Student: The target is dynein light chain roadblock: MLSLFQAEAEYSVEETLKTLQNQEGFQGFIIINKEGIVIRSSLDIESARQYACHVHRLVMKTRSTMQVIEPQSDLTILKVLSKKNEILIAPDKDYLVIIIQDPSD

The starting minibinder is: MAEDDDDLDITFEPLSVEKIGPNTRVFHFLVRIRNEDDDEAIYLRADVYLSDAGAPPGSLQDRIDETQAGTRRRRRERRRR

This is the structural model for those sequences.
Amino acid sequence: MLSLFQAEAEYSVEETLKTLQNQEGFQGFIIINKEGIVIRSSLDIESARQYACHVHRLVMKTRSTMQVIEPQSDLTILKVLSKKNEILIAPDKDYLVIIIQDPSD
Amino acid sequence: MAEDDDDLDITFEPLSVEKIGPNTRVFHFLVRIRNEDDDEAIYLRADVYLSDAGAPPGSLQDRIDETQAGTRRRRRERRRR
């Protein structure tokens, strides 16, 4: 049986993803676990795995960097800006939610 | 090659820090990424959003909105580019 907490958590992430998918510039999403394994994706599996690999490594490097600079703070979002896209990486419990969208000027 | 455990040379050069909310700061970095097998590096901007320890996390939507509000509102306040 579903618990109310589990249902509410899944609903919140699902609502967020639906909202993002309706926005201009949305390219895709990927959800990975803390080991870097793809759990869900709007992209094909090969693209999702490539993103997951690179994002997982970058997040680990970011966390170790910030542990030195700001050890008492928690990472809420890592935003990566490149020429081709903008990637938002949000830790959510034991998962990372990865959002890929068009770059902002 | 398929060496997933190869170390990437990733360096973070700090650019600035700003407070964007009551519990949130953003660190702006220039990130250089170089694979050991490549002579060329990739350069990216990275914005690292941090919350004060012990602050309850906002919903995923709230956290995303907070990071995008600065981009949308400040850089897109004008009706046209």

All structures and binding outcomes here are computed predictions, not measurements.

Would you expect the first round's swaps, aspartate 7 to threonine and glutamate 36 to isoleucine, to loosen the binder's hold?

Tutor: No, the predicted hold is about the same. Both positions lie in loops and make no lasting target contact before or after. The starting design remains the template, our best so far.

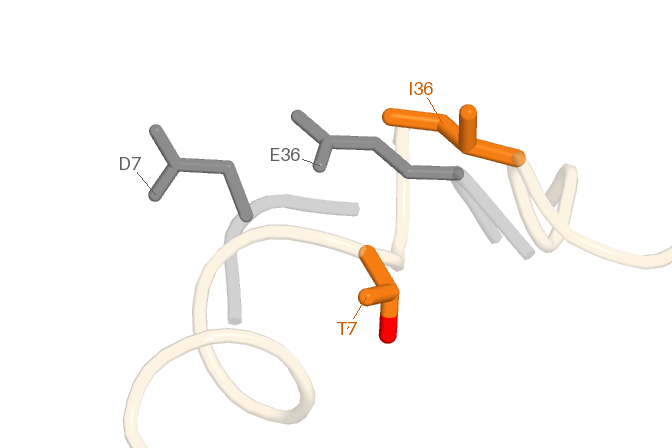
Aspartate 7 to threonine and glutamate 36 to isoleucine, with old side chains gray, new ones orange, and no target residue (otherwise blue) near enough to draw. Dashes in these pictures mark polar contacts in a single prediction; the text counts only contacts that most of the models share.

Student: How would you classify aspartate 4 to glutamine, tyrosine 49 to leucine and arginine 72 to methionine: enhancing, neutral or detrimental?

Tutor: Detrimental to predicted affinity. In the binder's third strand, Leu49 keeps the backbone hydrogen bonds to target Thr76 and Ile77 but lacks the ring's contact with Lys79. Binder Thr67 picks up that lysine, while Ile64 loses target Ile99. Losing the ring may be the cost, since positions 4 and 72 hardly engage, though no swap is isolated.

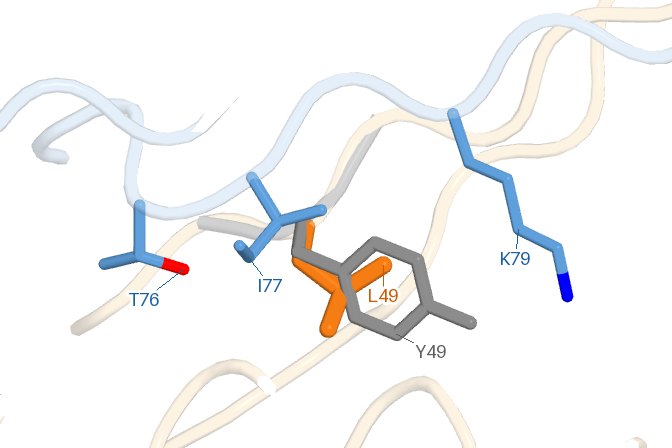
Tyrosine 49 to leucine, beside target Thr76, Ile77 and Lys79.

Student: Do leucine 44 to glutamine, leucine 50 to valine and alanine 53 to glutamate push affinity up or down?

Tutor: Neither, the prediction suggests. On the third strand, Gln44 only grazes target Val80 and Ser82, where leucine nestled, and Val50 trades target Met66, Glu70 and Leu75 for Asp74. Loop residue Glu53 loses a backbone bond to target Gln72. Binder Phe29 gains target Thr65, but the contacts don't readily explain this tolerance.

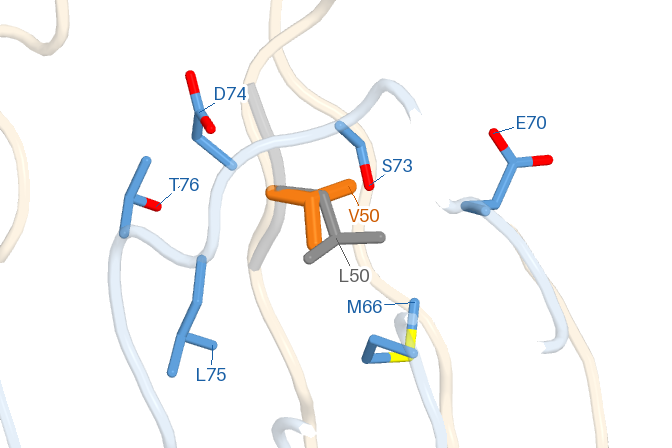
Leucine 50 to valine, near target Met66, Glu70, Ser73, Asp74 and Leu75.

Student: Does a variant with alanine 46 to tyrosine, isoleucine 64 to valine and arginine 75 to glycine outperform the template?

Tutor: No, it is predicted to bind less well. Tyr46 reaches from the third strand to target Leu58, Leu78 and Val80, but binder Ile10 loses target Lys61. In the binder's helix, the shorter Val64 keeps target Leu20 and loses Ile99, while position 75 stays unengaged. Crowding by tyrosine or poorer hydrophobic filling by valine could be responsible.

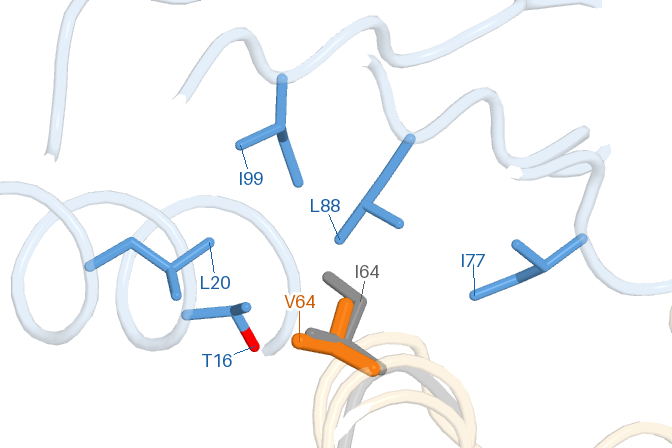
Isoleucine 64 to valine, among target Leu20, Ile77, Leu88 and Ile99.

Student: With phenylalanine 12 to methionine, leucine 50 to threonine and serine 51 to valine, would the complex be more or less stable?

Tutor: More stable, as modelled, so this becomes the template. Val51 keeps its backbone bond to target Asp74 and adds packing against Thr76. Thr50 lies against target Ser73 and Asp74, giving up Met66, Glu70 and Leu75. In the first strand, Met12 covers target Lys61, Thr62 and Thr65, as phenylalanine did. Beta-branched threonine and valine favor extended backbones and may steady the strand pairing, but the credit belongs to the trio.

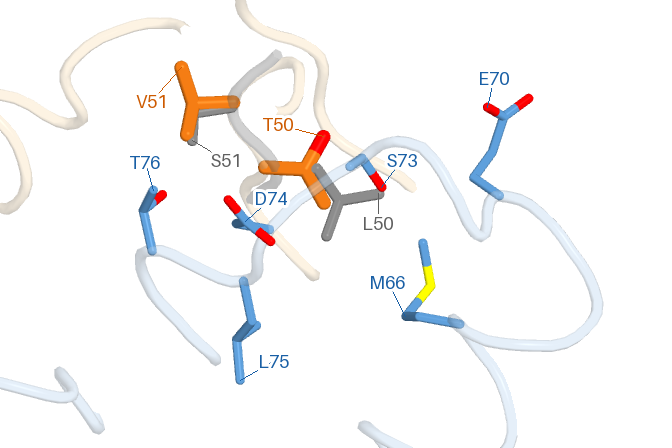
Leucine 50 to threonine and serine 51 to valine, near target Met66, Ser73, Asp74 and Thr76.

Student: Do tyrosine 49 to phenylalanine and glutamine 61 to arginine weaken the interaction?

Tutor: No, the computed interaction is essentially unaffected. Phe49 preserves tyrosine's contacts, suggesting that the hydroxyl is dispensable. In the helix, Arg61 rests against target Thr16 and Thr19, which glutamine only brushed, without evident benefit. Neither swap is kept.

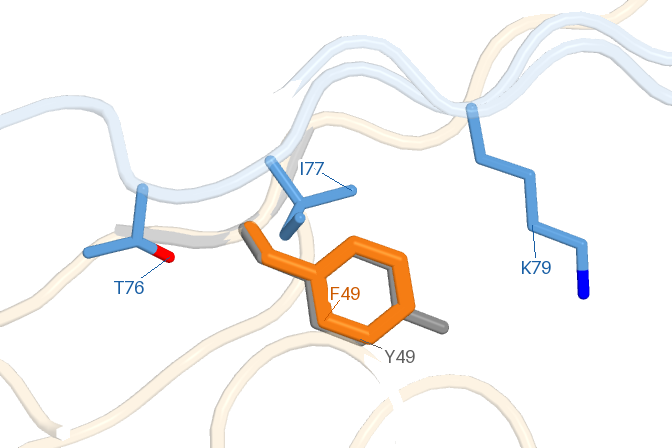
Tyrosine 49 to phenylalanine, beside target Thr76, Ile77 and Lys79.

Student: Should aspartate 6 to leucine and asparagine 35 to aspartate loosen the hold?

Tutor: No, the modelled hold is much the same. Leu6 replaces a salt bridge to target Arg57 with a hydrogen bond from its backbone, so that charge pair seems optional. Position 35, also in a loop, has no steady partner on the target.

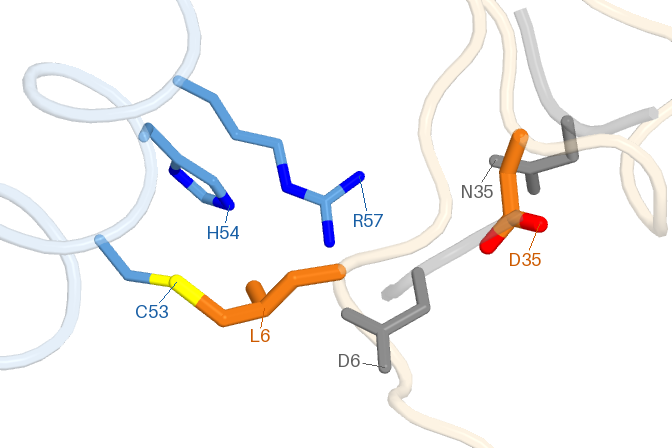
Aspartate 6 to leucine and asparagine 35 to aspartate, with target Cys53, His54 and Arg57.

Student: Is combining glutamate 36 to isoleucine, tyrosine 49 to phenylalanine and glutamine 61 to arginine enhancing, neutral or detrimental?

Tutor: Neutral for predicted affinity. Phe49 again preserves the ring's contacts, Arg61 meets target Thr16 and Thr19, and Ile36 stays out of the interface. Pooling these tolerated swaps leaves the template in place.

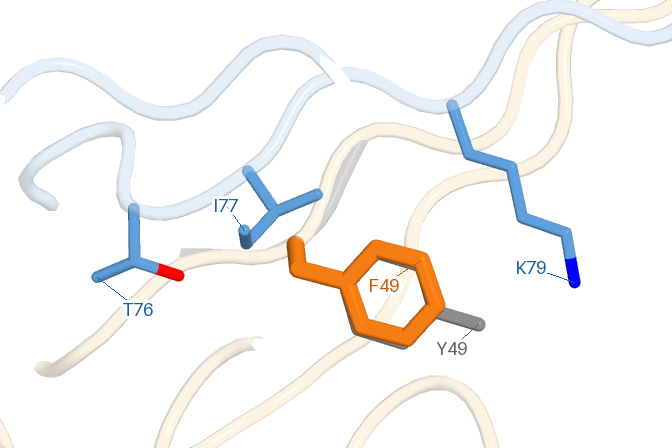
Tyrosine 49 to phenylalanine, with target Thr76, Ile77 and Lys79 nearby.

Student: Which way do aspartate 47 to phenylalanine and glycine 70 to histidine move affinity?

Tutor: Up, by prediction, and both enter the template. On the third strand, Phe47 retains the backbone bond to target Lys79 and now lies against both Lys79 and Leu81. A ring plausibly suits leucine and lysine's hydrocarbon stem, although binder Tyr49 loses that lysine. His70 makes no lasting contact, but replacing glycine may firm up the helix, where Thr71 now hydrogen-bonds to target Lys79 and touches Ser104. Either swap could contribute.

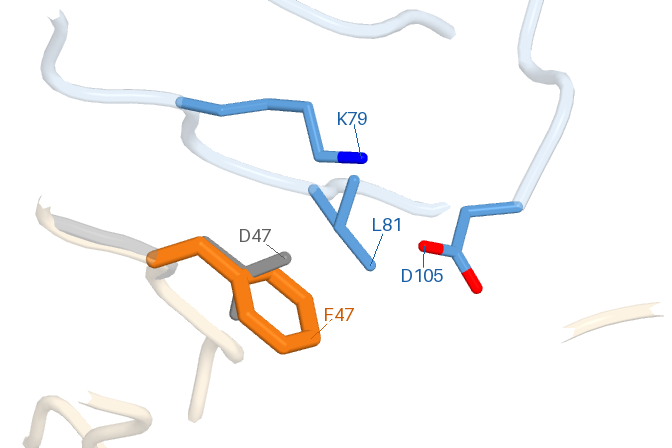
Aspartate 47 to phenylalanine, near target Lys79, Leu81 and Asp105.

Student: Is it fair to say that phenylalanine 47 to methionine with alanine 53 to asparagine beats this template?

Tutor: No, predicted binding is on par. Met47 holds target Lys79 but loses Leu81, while Asn53 adds a hydrogen bond to the backbone of target Pro71. These may offset each other, or another hydrophobic side chain may simply suffice at 47. The template keeps Phe47 and Ala53.

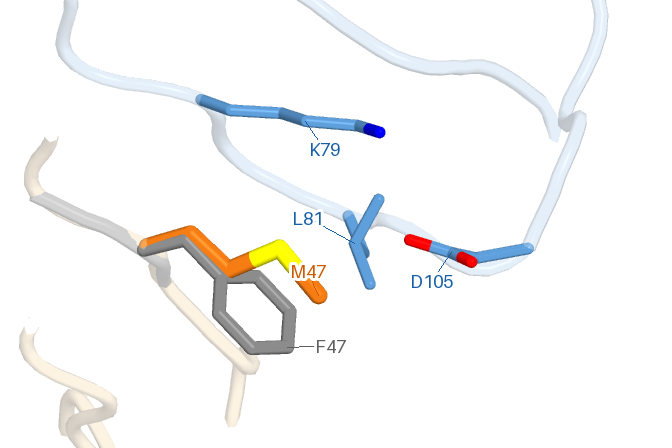
Phenylalanine 47 to methionine, near target Lys79, Leu81 and Asp105.

Student: If arginine 25 to threonine, glutamate 36 to isoleucine and tyrosine 49 to phenylalanine went in, how stable would the complex be?

Tutor: About equally stable, as computed. In the second strand, Thr25 gives up arginine's salt bridge to target Glu70 and hydrogen bond to Ser73. Such polar links may bring little net gain because water competes for them. Phe49 still meets target Ile77, and Ile36 remains unengaged.

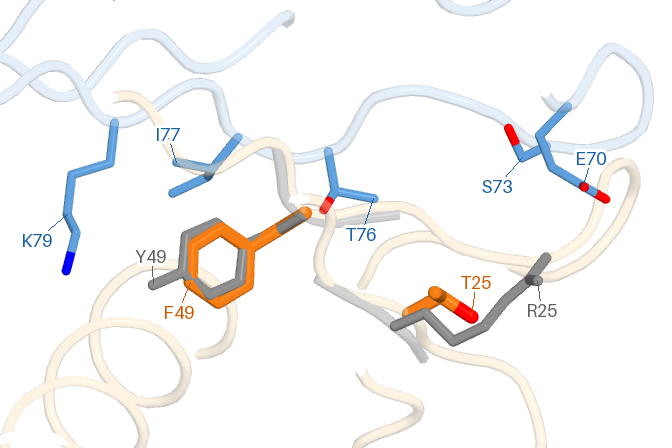
Tyrosine 49 to phenylalanine and arginine 25 to threonine, with target Glu70, Ser73, Thr76 and Ile77.

Student: Is the interaction weakened by glutamine 61 to histidine and arginine 63 to tyrosine?

Tutor: No, its predicted strength hardly moves. In the helix, Tyr63 loses arginine's salt bridge to target Asp92 and hydrogen bonds to the backbone of Thr76 and Pro91. It still leans on target Thr76 and Ile77, which may be enough here. His61 only skims target Thr16.

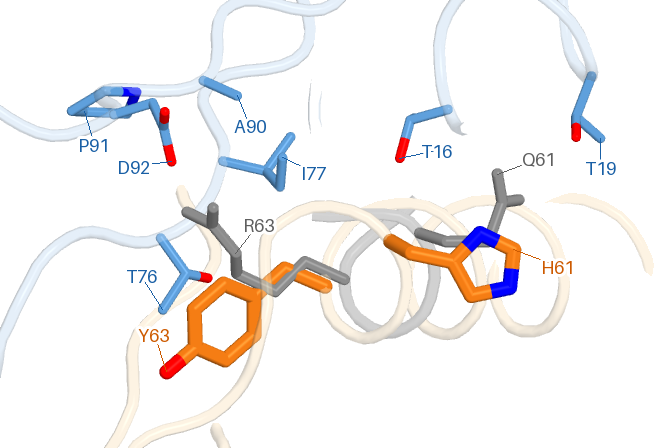
Arginine 63 to tyrosine and glutamine 61 to histidine, with target Thr16, Thr76, Ile77, Pro91 and Asp92.

Student: Would you expect a looser hold from aspartate 6 to leucine and alanine 53 to lysine?

Tutor: No, the expected hold is unchanged. Lys53 keeps the backbone bond to target Gln72 and adds contact with Ser73 and a salt bridge to Asp74. Restraining a flexible lysine may cost what the bridge earns. Position 6 just brushes target Arg57 either way.

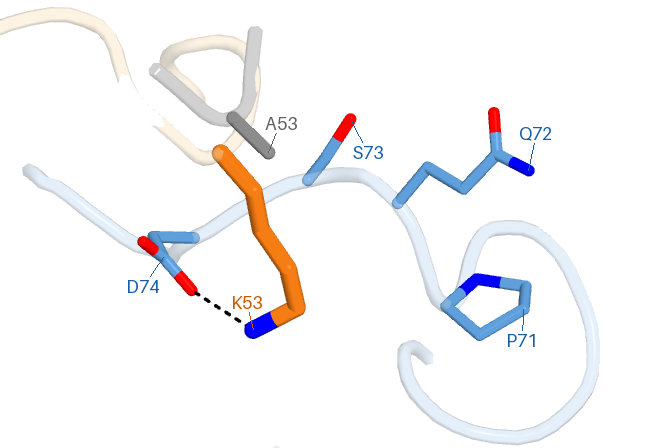
Alanine 53 to lysine, beside target Pro71, Gln72, Ser73 and Asp74.

Student: How would you classify tyrosine 49 to glutamate together with arginine 63 to tyrosine?

Tutor: As detrimental to computed affinity. Glu49 keeps its backbone bonds and contact with target Ile77, and Tyr63 again sheds arginine's polar links. Binder Thr50, Ala53 and Thr71 lose packing against target Ser73, Gln72 and Ser104, respectively. Since Tyr63 is tolerated alongside His61, suspicion falls on placing a charge against hydrophobic target Ile77, though the two swaps may act jointly.

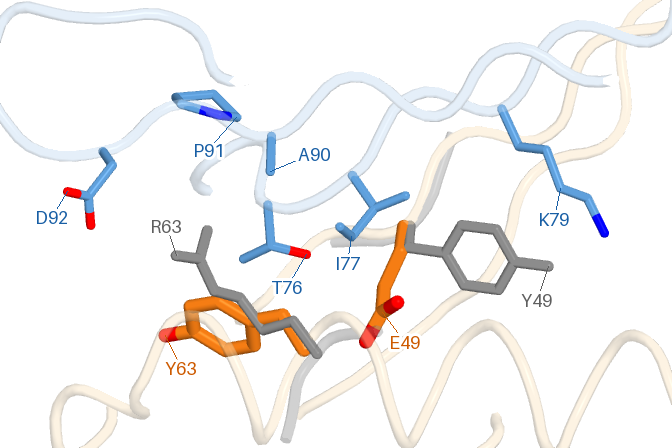
Tyrosine 49 to glutamate and arginine 63 to tyrosine, near target Thr76, Ile77, Lys79 and Asp92.

Student: In your view, do arginine 25 to lysine, phenylalanine 27 to valine and arginine 75 to glutamine raise or lower affinity?

Tutor: Neither, going by the prediction. Lys25 preserves the salt bridge to target Glu70. Nearby on the second strand, Val27 keeps target Met66 but no longer reaches Ile69 or Glu70, and Gln75 hydrogen-bonds to the backbone of target Ser104. In this combination, a smaller hydrophobic residue seems adequate at 27.

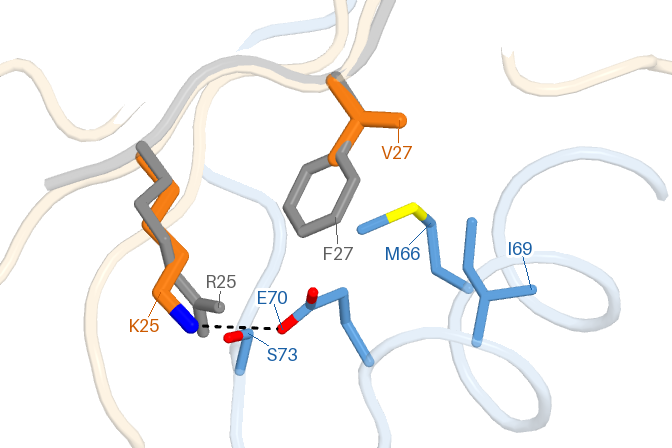
Phenylalanine 27 to valine and arginine 25 to lysine, with target Met66, Ile69, Glu70 and Ser73.

Student: Do asparagine 35 to aspartate, glutamate 36 to isoleucine and tyrosine 49 to phenylalanine improve on the template?

Tutor: No, modelled binding is comparable. Neither loop position settles against the target, and Phe49 reproduces tyrosine's backbone bonds and packing against target Ile77.

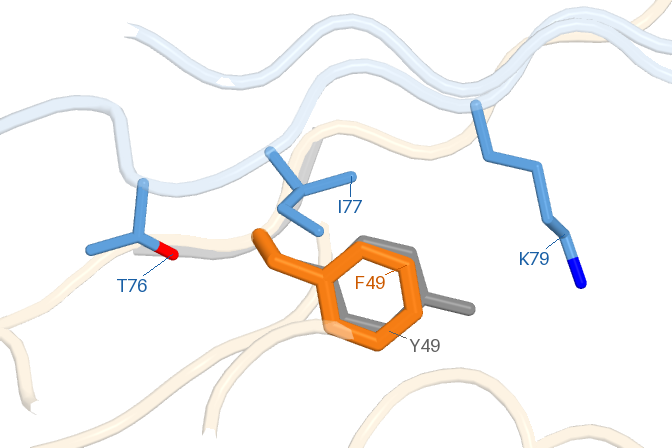
Tyrosine 49 to phenylalanine, alongside target Thr76, Ile77 and Lys79.

Student: Which design is best overall?

Tutor: The template carrying Met12, Phe47, Thr50, Val51 and His70, predicted to bind far better than the start: MAEDDDDLDITMEPLSVEKIGPNTRVFHFLVRIRNEDDDEAIYLRAFVYTVDAGAPPGSLQDRIDETQAHTRRRRRERRRR

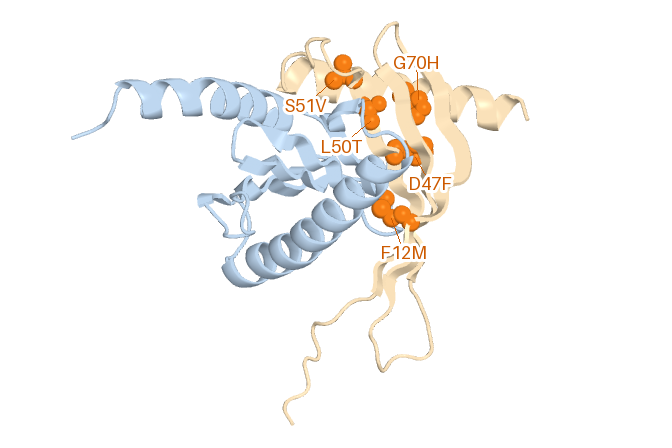
The final complex, with the target pale blue, the binder pale orange and side chains that differ from the start as orange spheres.

Student: What does this target want from a binder?

Tutor: The predictions favor a strand paired with the target's own, through backbone bonds from binder positions 45, 47, 49 and 51 to target Leu81, Lys79, Ile77, Thr76 and Asp74. Along it, they favor phenylalanine or methionine at 47, an aromatic ring at 49, and beta-branched residues at 50 and 51, although the gains all come from grouped swaps.

Hydrophobic contacts flank that strand. Binder Met12, Phe27 and Phe29 cover the target helix from Lys61 to Ile69, while the binder's helix sets Ile64 against target Leu20 and Thr67 against Ile77.

The predictions argue against the combinations containing leucine or glutamate at 49, and against bulky Tyr46 with Val64 and Gly75. Adding or removing peripheral salt bridges generally changes little, so they point first to a well-paired strand with nonpolar packing around it.